# Designing an antibody against a Mucilaginibacter histidine kinase domain

The target is a signal transduction histidine kinase dimerisation/phosphoacceptor domain-containing protein from Mucilaginibacter.

Target sequence: MKSPAKDKTKANSPGKTSDDTLRTLKHDINNQLSNILLALEQLRYEIPDASEDCTFYLESISLSTKKINALLKETE

Starting antibody Fv, numbered sequentially along its heavy (H:) and light (L:) chains: VH: EVKLEESGGGLVQPGGSMKLSCVASGITISLVVTSWVRQSPEKGLEWVAEIEHAFGGSATHYAASVKGRFTISRDDSKSSVYLQMNNLRPEDTGIYYCTTGGVPVPGFAYWGQGTSLTVSS VL: DIVLTQSPASLAVSLGQRATISCRASESLFYADENLLNWFQQRPGQPPKLLIYAASKLYSGVPARFSGSGSGTDFSLNIHPMEEDDTAMYFCQQDYKLPYTFGGGTKLEIK

A model of the two together, with the target as the first chain:
């Protein structure tokens, strides 16, 4: 389920503004970032004896994902 | 394995209050949208309320029929979502399901078994 | 609010044959190259179970005999071949905009 930014319209619908488009894009990006973290969580359950390198890469993806969210918040 | 378990339903008089709980395991609830959806013979399936994932600011939204009376909330440390229902009406009667998103769908991927609410004199 | 109208309300299909259930939306559900319509199965006494998302994409664990099609306002769920376990209620649901809404349901039975 999506926030008020989920009031989706066609890209070339009359009355849609560039501010509405950007807000919708930021919301959609945050949805994907949340999906990435959820997928990483589920993946950890599937590899309980992960090597140090594997654990490092999983953590690195998680940190990069959180940093992208922080950068998006700075534009608000 | 993702599991959602609702509780807190029962019989209540009109004007009364009730709090529903949903406990999640196998999933981090701050990463998914969680909704309450109710079902009755008269109205079928009705979306009631949602709370967004943390990246979406944990924003809440409500169906018009419950806005001002119902409050959804989430406690990440208890892996739980709640629905506080005040000023209950007979038309709020139904089975209440807790439901969450899952990869790759934003919502309604996982469902609990439901908890029954009856609002009657 | 977006109204989803399902037809037929009830359908009986012989084992091995094709069942087709229709859903019509009161406005287009198309967004960002996807049609935001989902299909659910509900057996008696059970919660809904997600079958199809984005009109045509099969959710994890769902048998390939389920398929979805359509775009804009007109959508279909197909089941072929029909099996005994497919006796249930079927609902379409839109997540295009708030409030999210469900169709009235179609009861599917074996002849």
């Amino acid at each position: 389920m999506k926030s008020p930014a989920k009031d989706k319209t066609k890209a070339n619908s009359p009355g849609k503004t560039s501010d509405d488009t950007l807000r919708t894009l930021k919301h959609d990006i945050n949805n994907q970032l949340s999906n990435i973290l959820l997928a990483l969580e589920q993946l950890r359950y599937e590899i309980p004896d992960a090597s140090e390198d594997c654990t490092f890469y999983l953590e690195s993806i998680s940190l990069s994902t959180k940093k992208i969210n922080a950068l998006l918040k700075e534009t608000e | 394995e993702v599991k959602l378990e609702e509780s807190g339903g029962g019989l209540v008089q009109p004007g009364g209050s009730m709090k529903l709980s949903c406990v999640a395991s196998g999933i981090t609830i701050s990463l998914v949208v969680t909704s309450w959806v109710r079902q009755s013979p008269e109205k079928g399936l009705e979306w009631v309320a949602e709370i967004e994932h943390a990246f979406g600011g944990s924003a809440t939204h409500y169906a018009a029929s419950v806005k001002g009376r119902f409050t959804i909330s989430r406690d990440d440390s208890k892996s739980s979502v709640y629905l506080q229902m005040n000023n209950l009406r007979p038309e709020d009667t139904g089975i209440y399901y807790c439901t969450t998103g899952g990869v790759p769908v934003p919502g309604f991927a996982y469902w609990g078994q439901g908890t029954s609410l009856t609002v009657s004199s | 609010d977006i109204v989803l109208t399902q037809s037929p309300a009830s359908l009986a299909v012989s084992l091995g044959q094709r069942a087709t259930i229709s859903c019509r939306a009161s406005e287009s559900l198309f967004y960002a190259d996807e049609n935001l319509l989902n299909w659910f199965q509900q057996r008696p006494g059970q919660p809904p179970k997600l079958l199809i998302y984005a009109a045509s994409k099969l959710y994890s664990g769902v048998p390939a005999r389920f398929s979805g099609s359509g775009s804009g306002t007109d959508f279909s769920l197909n089941i072929h071949p029909m099996e005994e376990d497919d006796t249930a209620m079927y609902f379409c649901q839109q997540d295009y905009k708030l409030p999210y809404t469900f169709g009235g349901g179609t009861k599917l039975e074996i002849k």

Every structure and binding effect here is a computer prediction, not a measurement.

## 1. H:Phe55 to Gln

H:Phe55, in CDR-H2, rests against the target's Asn30, Leu33, Ser34, Leu37 and Asn69. With Gln in its place, predicted binding appears diminished compared with the starting design, our initial reference.

The variant has no reliably modelled binding position. A polar amide is probably a poor substitute for a greasy ring beside two leucines.

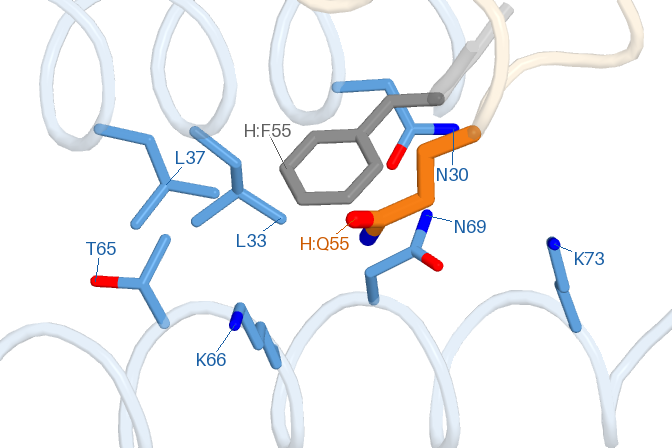
H:Phe55 (gray) to Gln (orange), laid onto the earlier pose, with target residues including Leu33, Leu37 and Asn69 in blue. The close-ups each come from a single predicted structure, whose polar contacts are dashed; the description keeps to bonds found in a majority of the models.

## 2. H:Phe55 to Tyr, L:Ser28 to Asn and L:Phe30 to Leu

This variant adds a hydroxyl to the same ring and changes two CDR-L1 residues that have no steady hold on the target. Against the reference, the predicted outcome is a loss.

Again the docking is uncertain. The hydroxyl may be unwelcome near the target's leucines, but the light-chain swaps could also be responsible.

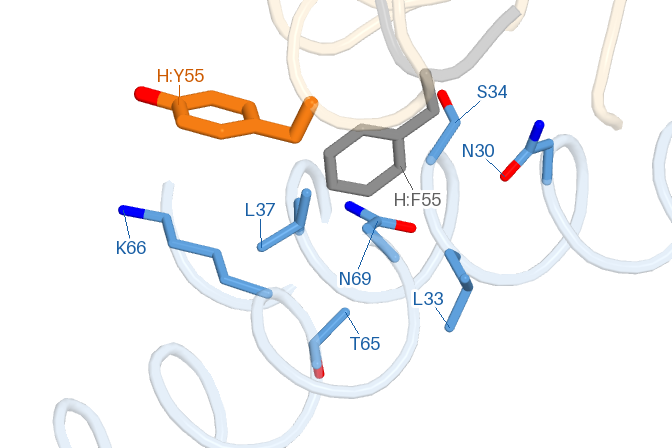
H:Phe55 to Tyr, with target residues including Leu33, Ser34 and Leu37.

## 3. H:Thr28 to Lys, H:Leu31 to Val and L:Lys97 to Glu

In CDR-H1, H:Thr28 hydrogen-bonds to the target's Glu41, while H:Leu31 leans on Leu37 and Leu38 and makes a backbone hydrogen bond to Ser34. L:Lys97, in CDR-L3, has no consistent partner. With all three swapped, the binder's predicted grip loosens sharply.

No trustworthy pose emerges. Disturbing two neighbouring anchors at once is a plausible cause, though the blame cannot be divided among the swaps.

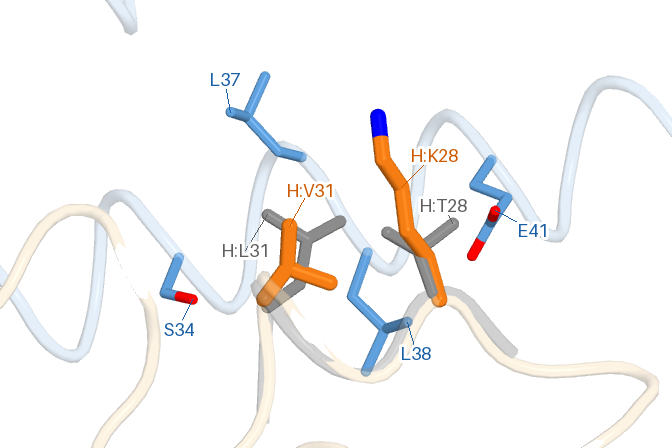
H:Thr28 to Lys and H:Leu31 to Val, laid onto the earlier pose beside the target's Ser34, Leu37, Leu38 and Glu41.

## 4. H:Gly26 to Arg

H:Gly26, in CDR-H1, makes a backbone hydrogen bond to the target's Gln42. Relative to the reference, Arg makes the predicted interaction stronger.

The bond survives, and the new side chain lies against the target's Tyr45. Arginine's flat, charged tip and long stem suit aromatic neighbours, which may explain the gain. This variant becomes the reference.

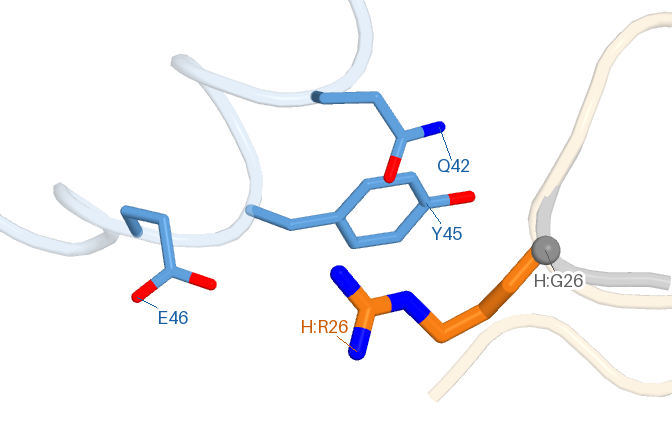
H:Gly26 to Arg, with the target's Gln42, Tyr45 and Glu46.

## 5. L:Asp95 to Gln

L:Asp95 sits in CDR-L3 without any lasting target contact. In a word, the prediction for Gln is neutral.

Gln finds no partner either, which probably explains the indifference, although H:Phe55 loses a backbone hydrogen bond to the target's Asn30. The swap is not kept.

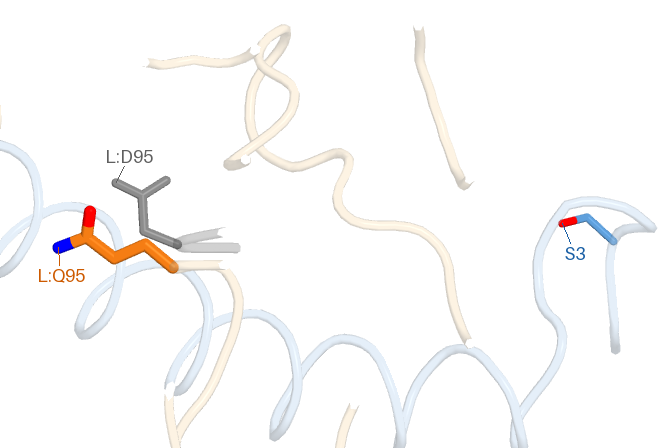
L:Asp95 to Gln, with the target's Ser3.

## 6. H:Glu52 to Arg, L:Tyr31 to Arg and L:Leu98 to Ser

H:Glu52, in CDR-H2, only grazes the target's His27. L:Tyr31, in CDR-L1, hydrogen-bonds to Asp28, and L:Leu98, in CDR-L3, touches Lys6. Carrying these three swaps, the binder is predicted to bind better than the reference.

H:Arg52 lies against His27 and hydrogen-bonds to the target's Asn31. L:Arg31 touches Thr24 and forms a salt bridge with Asp28, while L:Ser98 makes no steady contact.

The pose also shifts. H:Phe55 now reaches the target's Thr65 and Lys66, and H:Pro106 meets Asn31. In exchange, H:Arg26 lets go of Gln42 and Tyr45, and H:Thr28 loses its backbone bond to Glu41. The new charge pair is an appealing explanation, but this variant cannot separate the contributions. All three swaps enter the reference.

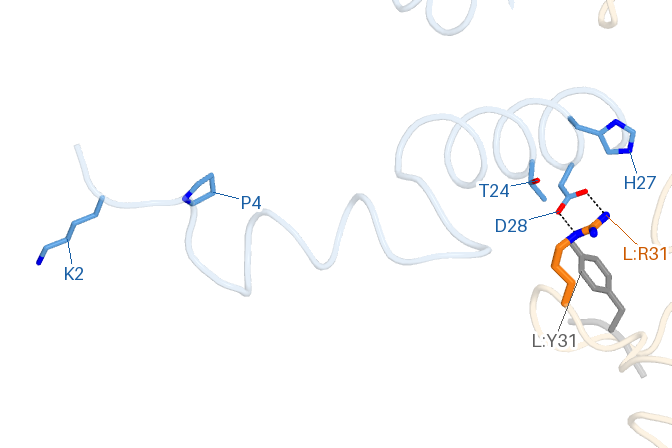
L:Tyr31 to Arg, with target residues including Thr24, His27 and Asp28.

## 7. H:Pro104 to Tyr

H:Pro104, in CDR-H3, just brushes the target's Asn35. In the presence of Tyr, predicted binding appears weaker.

The new residue makes a backbone hydrogen bond to Asn35, and the pose moves again. H:Arg26 and H:Thr28 recover their lost contacts, but H:His53 parts from the target's Asn30, and H:Phe55 from Thr65 and Lys66. Proline may hold the loop in a shape that favors those CDR-H2 contacts, so it stays.

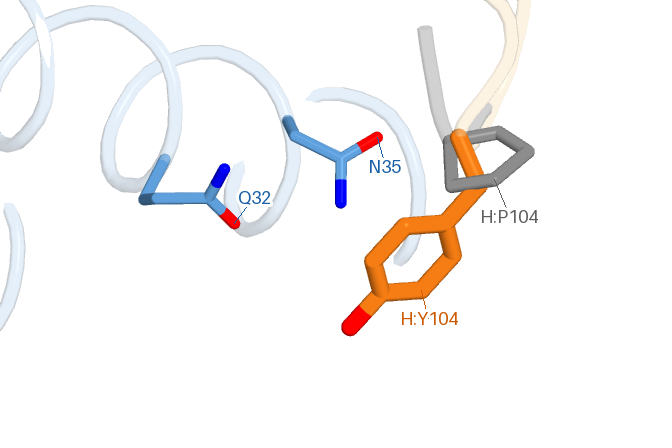
H:Pro104 to Tyr, with the target's Gln32 and Asn35.

## 8. H:Leu31 to Val

This swap now comes alone, at the residue that covers the target's Leu37 and Leu38 and bonds to Ser34. The computed outcome, with the reference as the point of comparison, is a loss.

Val still touches both leucines, but the backbone hydrogen bond to Ser34 disappears. New contacts elsewhere, including a bond from H:His53 to Ser34, do not make up for it. The shorter side chain, branched close to the backbone, probably fits this stretch of helix less well. Leu stays.

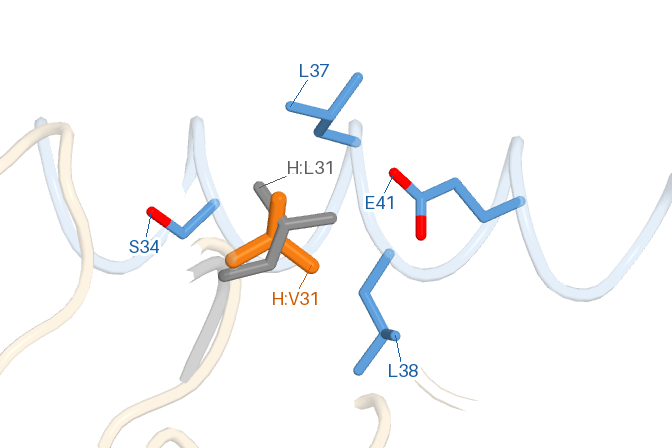
H:Leu31 to Val, with the target's Ser34, Leu37, Leu38 and Glu41.

## 9. H:Phe55 to Met

In the current reference, H:Phe55 touches the target's Asn30, Leu33, Ser34, Leu37, Thr65, Lys66 and Asn69, with backbone hydrogen bonds to both asparagines. Swapping it for Met tightens the predicted grip.

Met keeps both bonds and most of the packing, giving up only that against Asn30 and Thr65. It is hydrophobic like Phe but flexible, so it may settle more comfortably between the helical segments. Gln has a similar length and fared worse on the starting design, which suggests that nonpolar character matters. Met joins the reference.

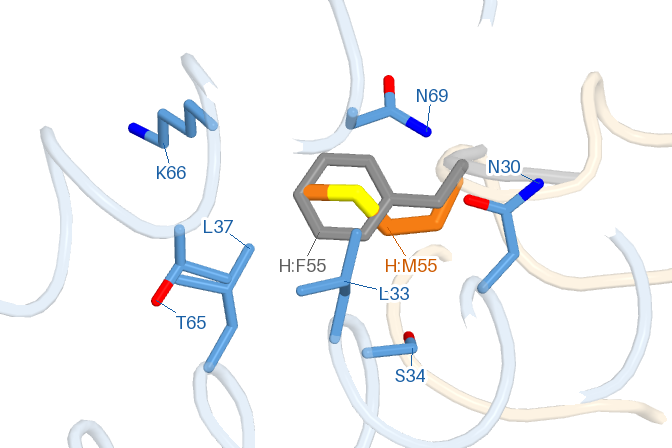
H:Phe55 to Met, with target residues including Leu33, Leu37, Lys66 and Asn69.

## 10. H:Val32 to Pro

H:Val32, in CDR-H1, has only glancing contact with the target's Ser34 and Leu38. Relative to the reference, Pro makes the predicted interaction far weaker.

The complex can no longer be modelled with confidence. Proline restricts the backbone and removes its amide hydrogen, so it may distort the loop right beside H:Leu31. Val stays.

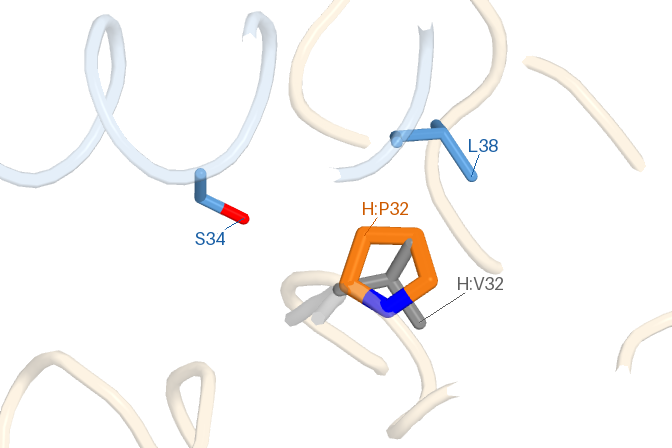
H:Val32 to Pro, with the target's Ser34 and Leu38.

## 11. H:Gly56 to Thr

H:Gly56 follows H:Met55 in CDR-H2 and skims the target's Asn30. Summed up briefly, the prediction for Thr is much worse.

Thr hardly touches Asn30 either. Next door, H:Met55 trades its backbone hydrogen bond to Asn30 for simple packing and loses Lys66, while H:Arg52 gains a bond to His27. Glycine can adopt backbone angles that threonine resists, and the loop may need them to seat the methionine. Gly stays.

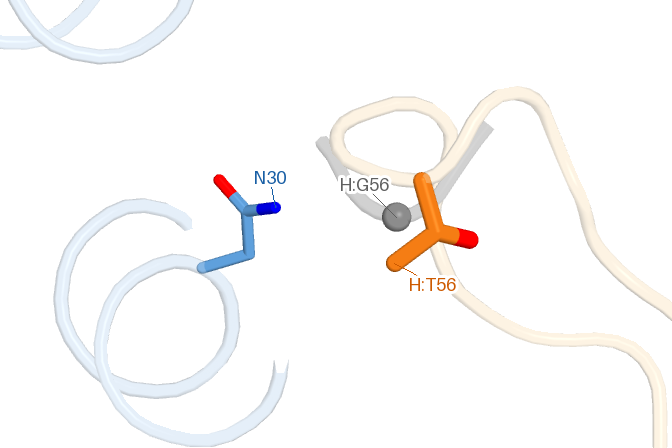
H:Gly56 to Thr, with the target's Asn30.

## 12. H:His53 to Gln

H:His53, also in CDR-H2, nestles against the target's Asn30 and Ser34 and hydrogen-bonds to Asn31. Carrying Gln, the binder is expected to bind worse than the reference.

Gln preserves the Asn31 bond and the Ser34 contact but loses Asn30. H:Leu31 and H:Met55 each give up an interaction with Ser34, although H:Arg52 engages His27 more closely. The histidine ring seems to supply a shape that hydrogen bonding alone cannot replace, and it remains.

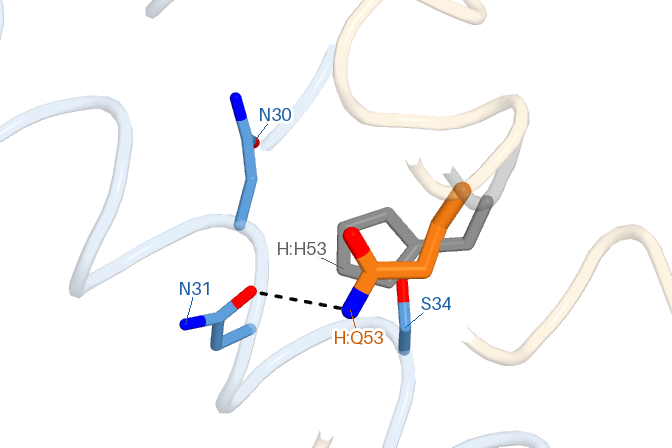
H:His53 to Gln, with the target's Asn30, Asn31 and Ser34.

## 13. H:Val103 to Leu

H:Val103, in CDR-H3, sits against the target's Leu38 and Ala39. With Leu there, predicted binding appears essentially unaffected.

Leu keeps both contacts and also reaches Asn35, to which H:Pro104 gains a backbone hydrogen bond. These additions bring no clear benefit, perhaps because Val already covers the useful hydrophobic surface. The reference is unchanged.

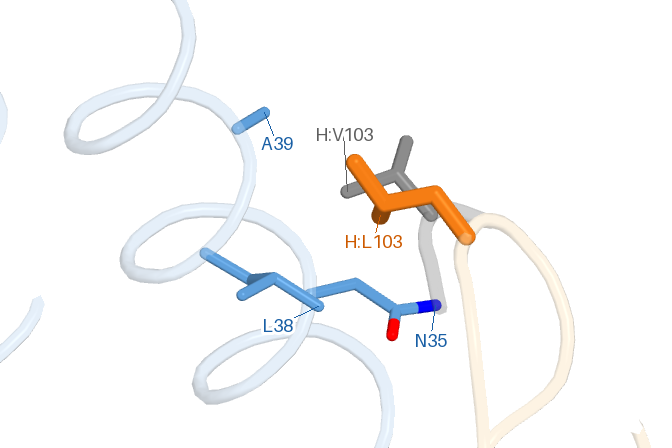
H:Val103 to Leu, with the target's Asn35, Leu38 and Ala39.

## 14. L:Arg31 to Asn

L:Arg31 touches the target's Thr24 and makes the salt bridge with Asp28. Set against the reference, the predicted outcome for Asn is a large loss.

Short and uncharged, Asn keeps neither contact, and extra packing between H:His53 and the target's Asn31 does not compensate. This isolates the arginine as important in the current design, probably for both its reach and its charge. It stays.

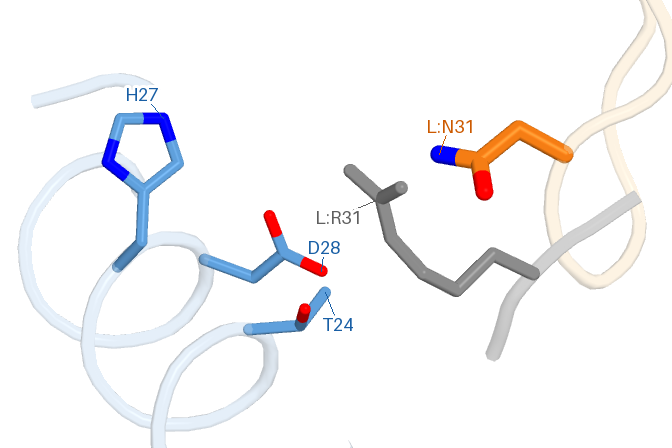
L:Arg31 to Asn, with the target's Thr24, His27 and Asp28.

## 15. H:Val32 to Lys

Here H:Val32, with its light touch on the target's Ser34 and Leu38, becomes long and positively charged. The binder's modelled grip is greatly loosened.

Lys hydrogen-bonds to Asn35 and lies against both it and Leu38, and H:Ile27, H:His53 and H:Met55 gain contacts too. These additions do not explain the loss. Partly burying a charge may be costly, and since Pro also fares badly, Val may be supporting the loop's shape. The swap is dropped.

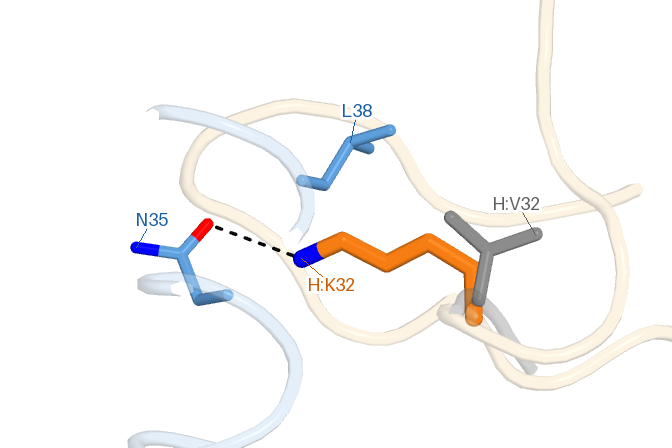
H:Val32 to Lys, with the target's Asn35 and Leu38.

## What this target wants

The best design is variant 9, which carries H:Arg26, H:Arg52, H:Met55, L:Arg31 and L:Ser98. It has a confidently modelled interface and is predicted to bind far better than the starting design.

Final sequence: VH: EVKLEESGGGLVQPGGSMKLSCVASRITISLVVTSWVRQSPEKGLEWVAEIRHAMGGSATHYAASVKGRFTISRDDSKSSVYLQMNNLRPEDTGIYYCTTGGVPVPGFAYWGQGTSLTVSS VL: DIVLTQSPASLAVSLGQRATISCRASESLFRADENLLNWFQQRPGQPPKLLIYAASKLYSGVPARFSGSGSGTDFSLNIHPMEEDDTAMYFCQQDYKSPYTFGGGTKLEIK

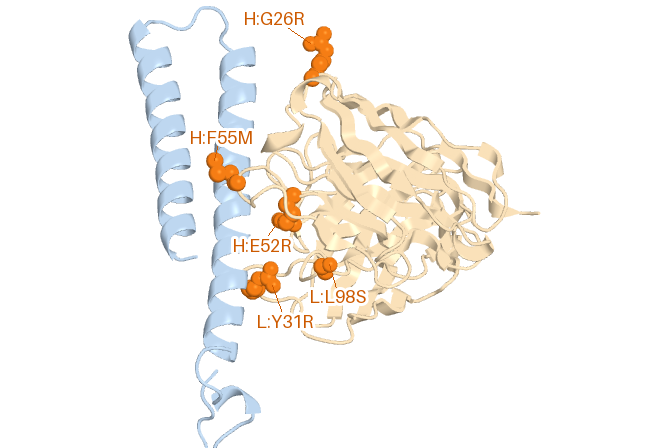
The whole final complex, with the target pale blue, the binder pale orange and side chains that differ from the start as orange spheres.

The predictions favor hydrophobic side chains along the target's helical surface from Leu33 to Ala39. That means flexible Met at H:55 against Leu33 and Leu37, Leu at H:31 over Leu37 and Leu38, and Val or Leu at H:103 against Leu38 and Ala39.

Polar partners surround this patch. The clearest preference is for long, positive L:Arg31 opposite the target's Asp28. H:His53 offers both a ring and a hydrogen bond to Asn31, where H:Arg52 and H:Pro106 also make contact, and H:Thr28 bonds to Glu41. The individual value of these last three is untested. H:Arg26 helps when introduced, but has no steady contact in the final pose.

The predictions also favor keeping H:Val32, H:Gly56 and H:Pro104, which touch little but may shape their loops. They argue against a polar side chain at H:55, shortening residue 31 of either chain, and placing proline or lysine at H:32. Extra contacts alone are a poor guide here, since several variants gain them without any predicted improvement.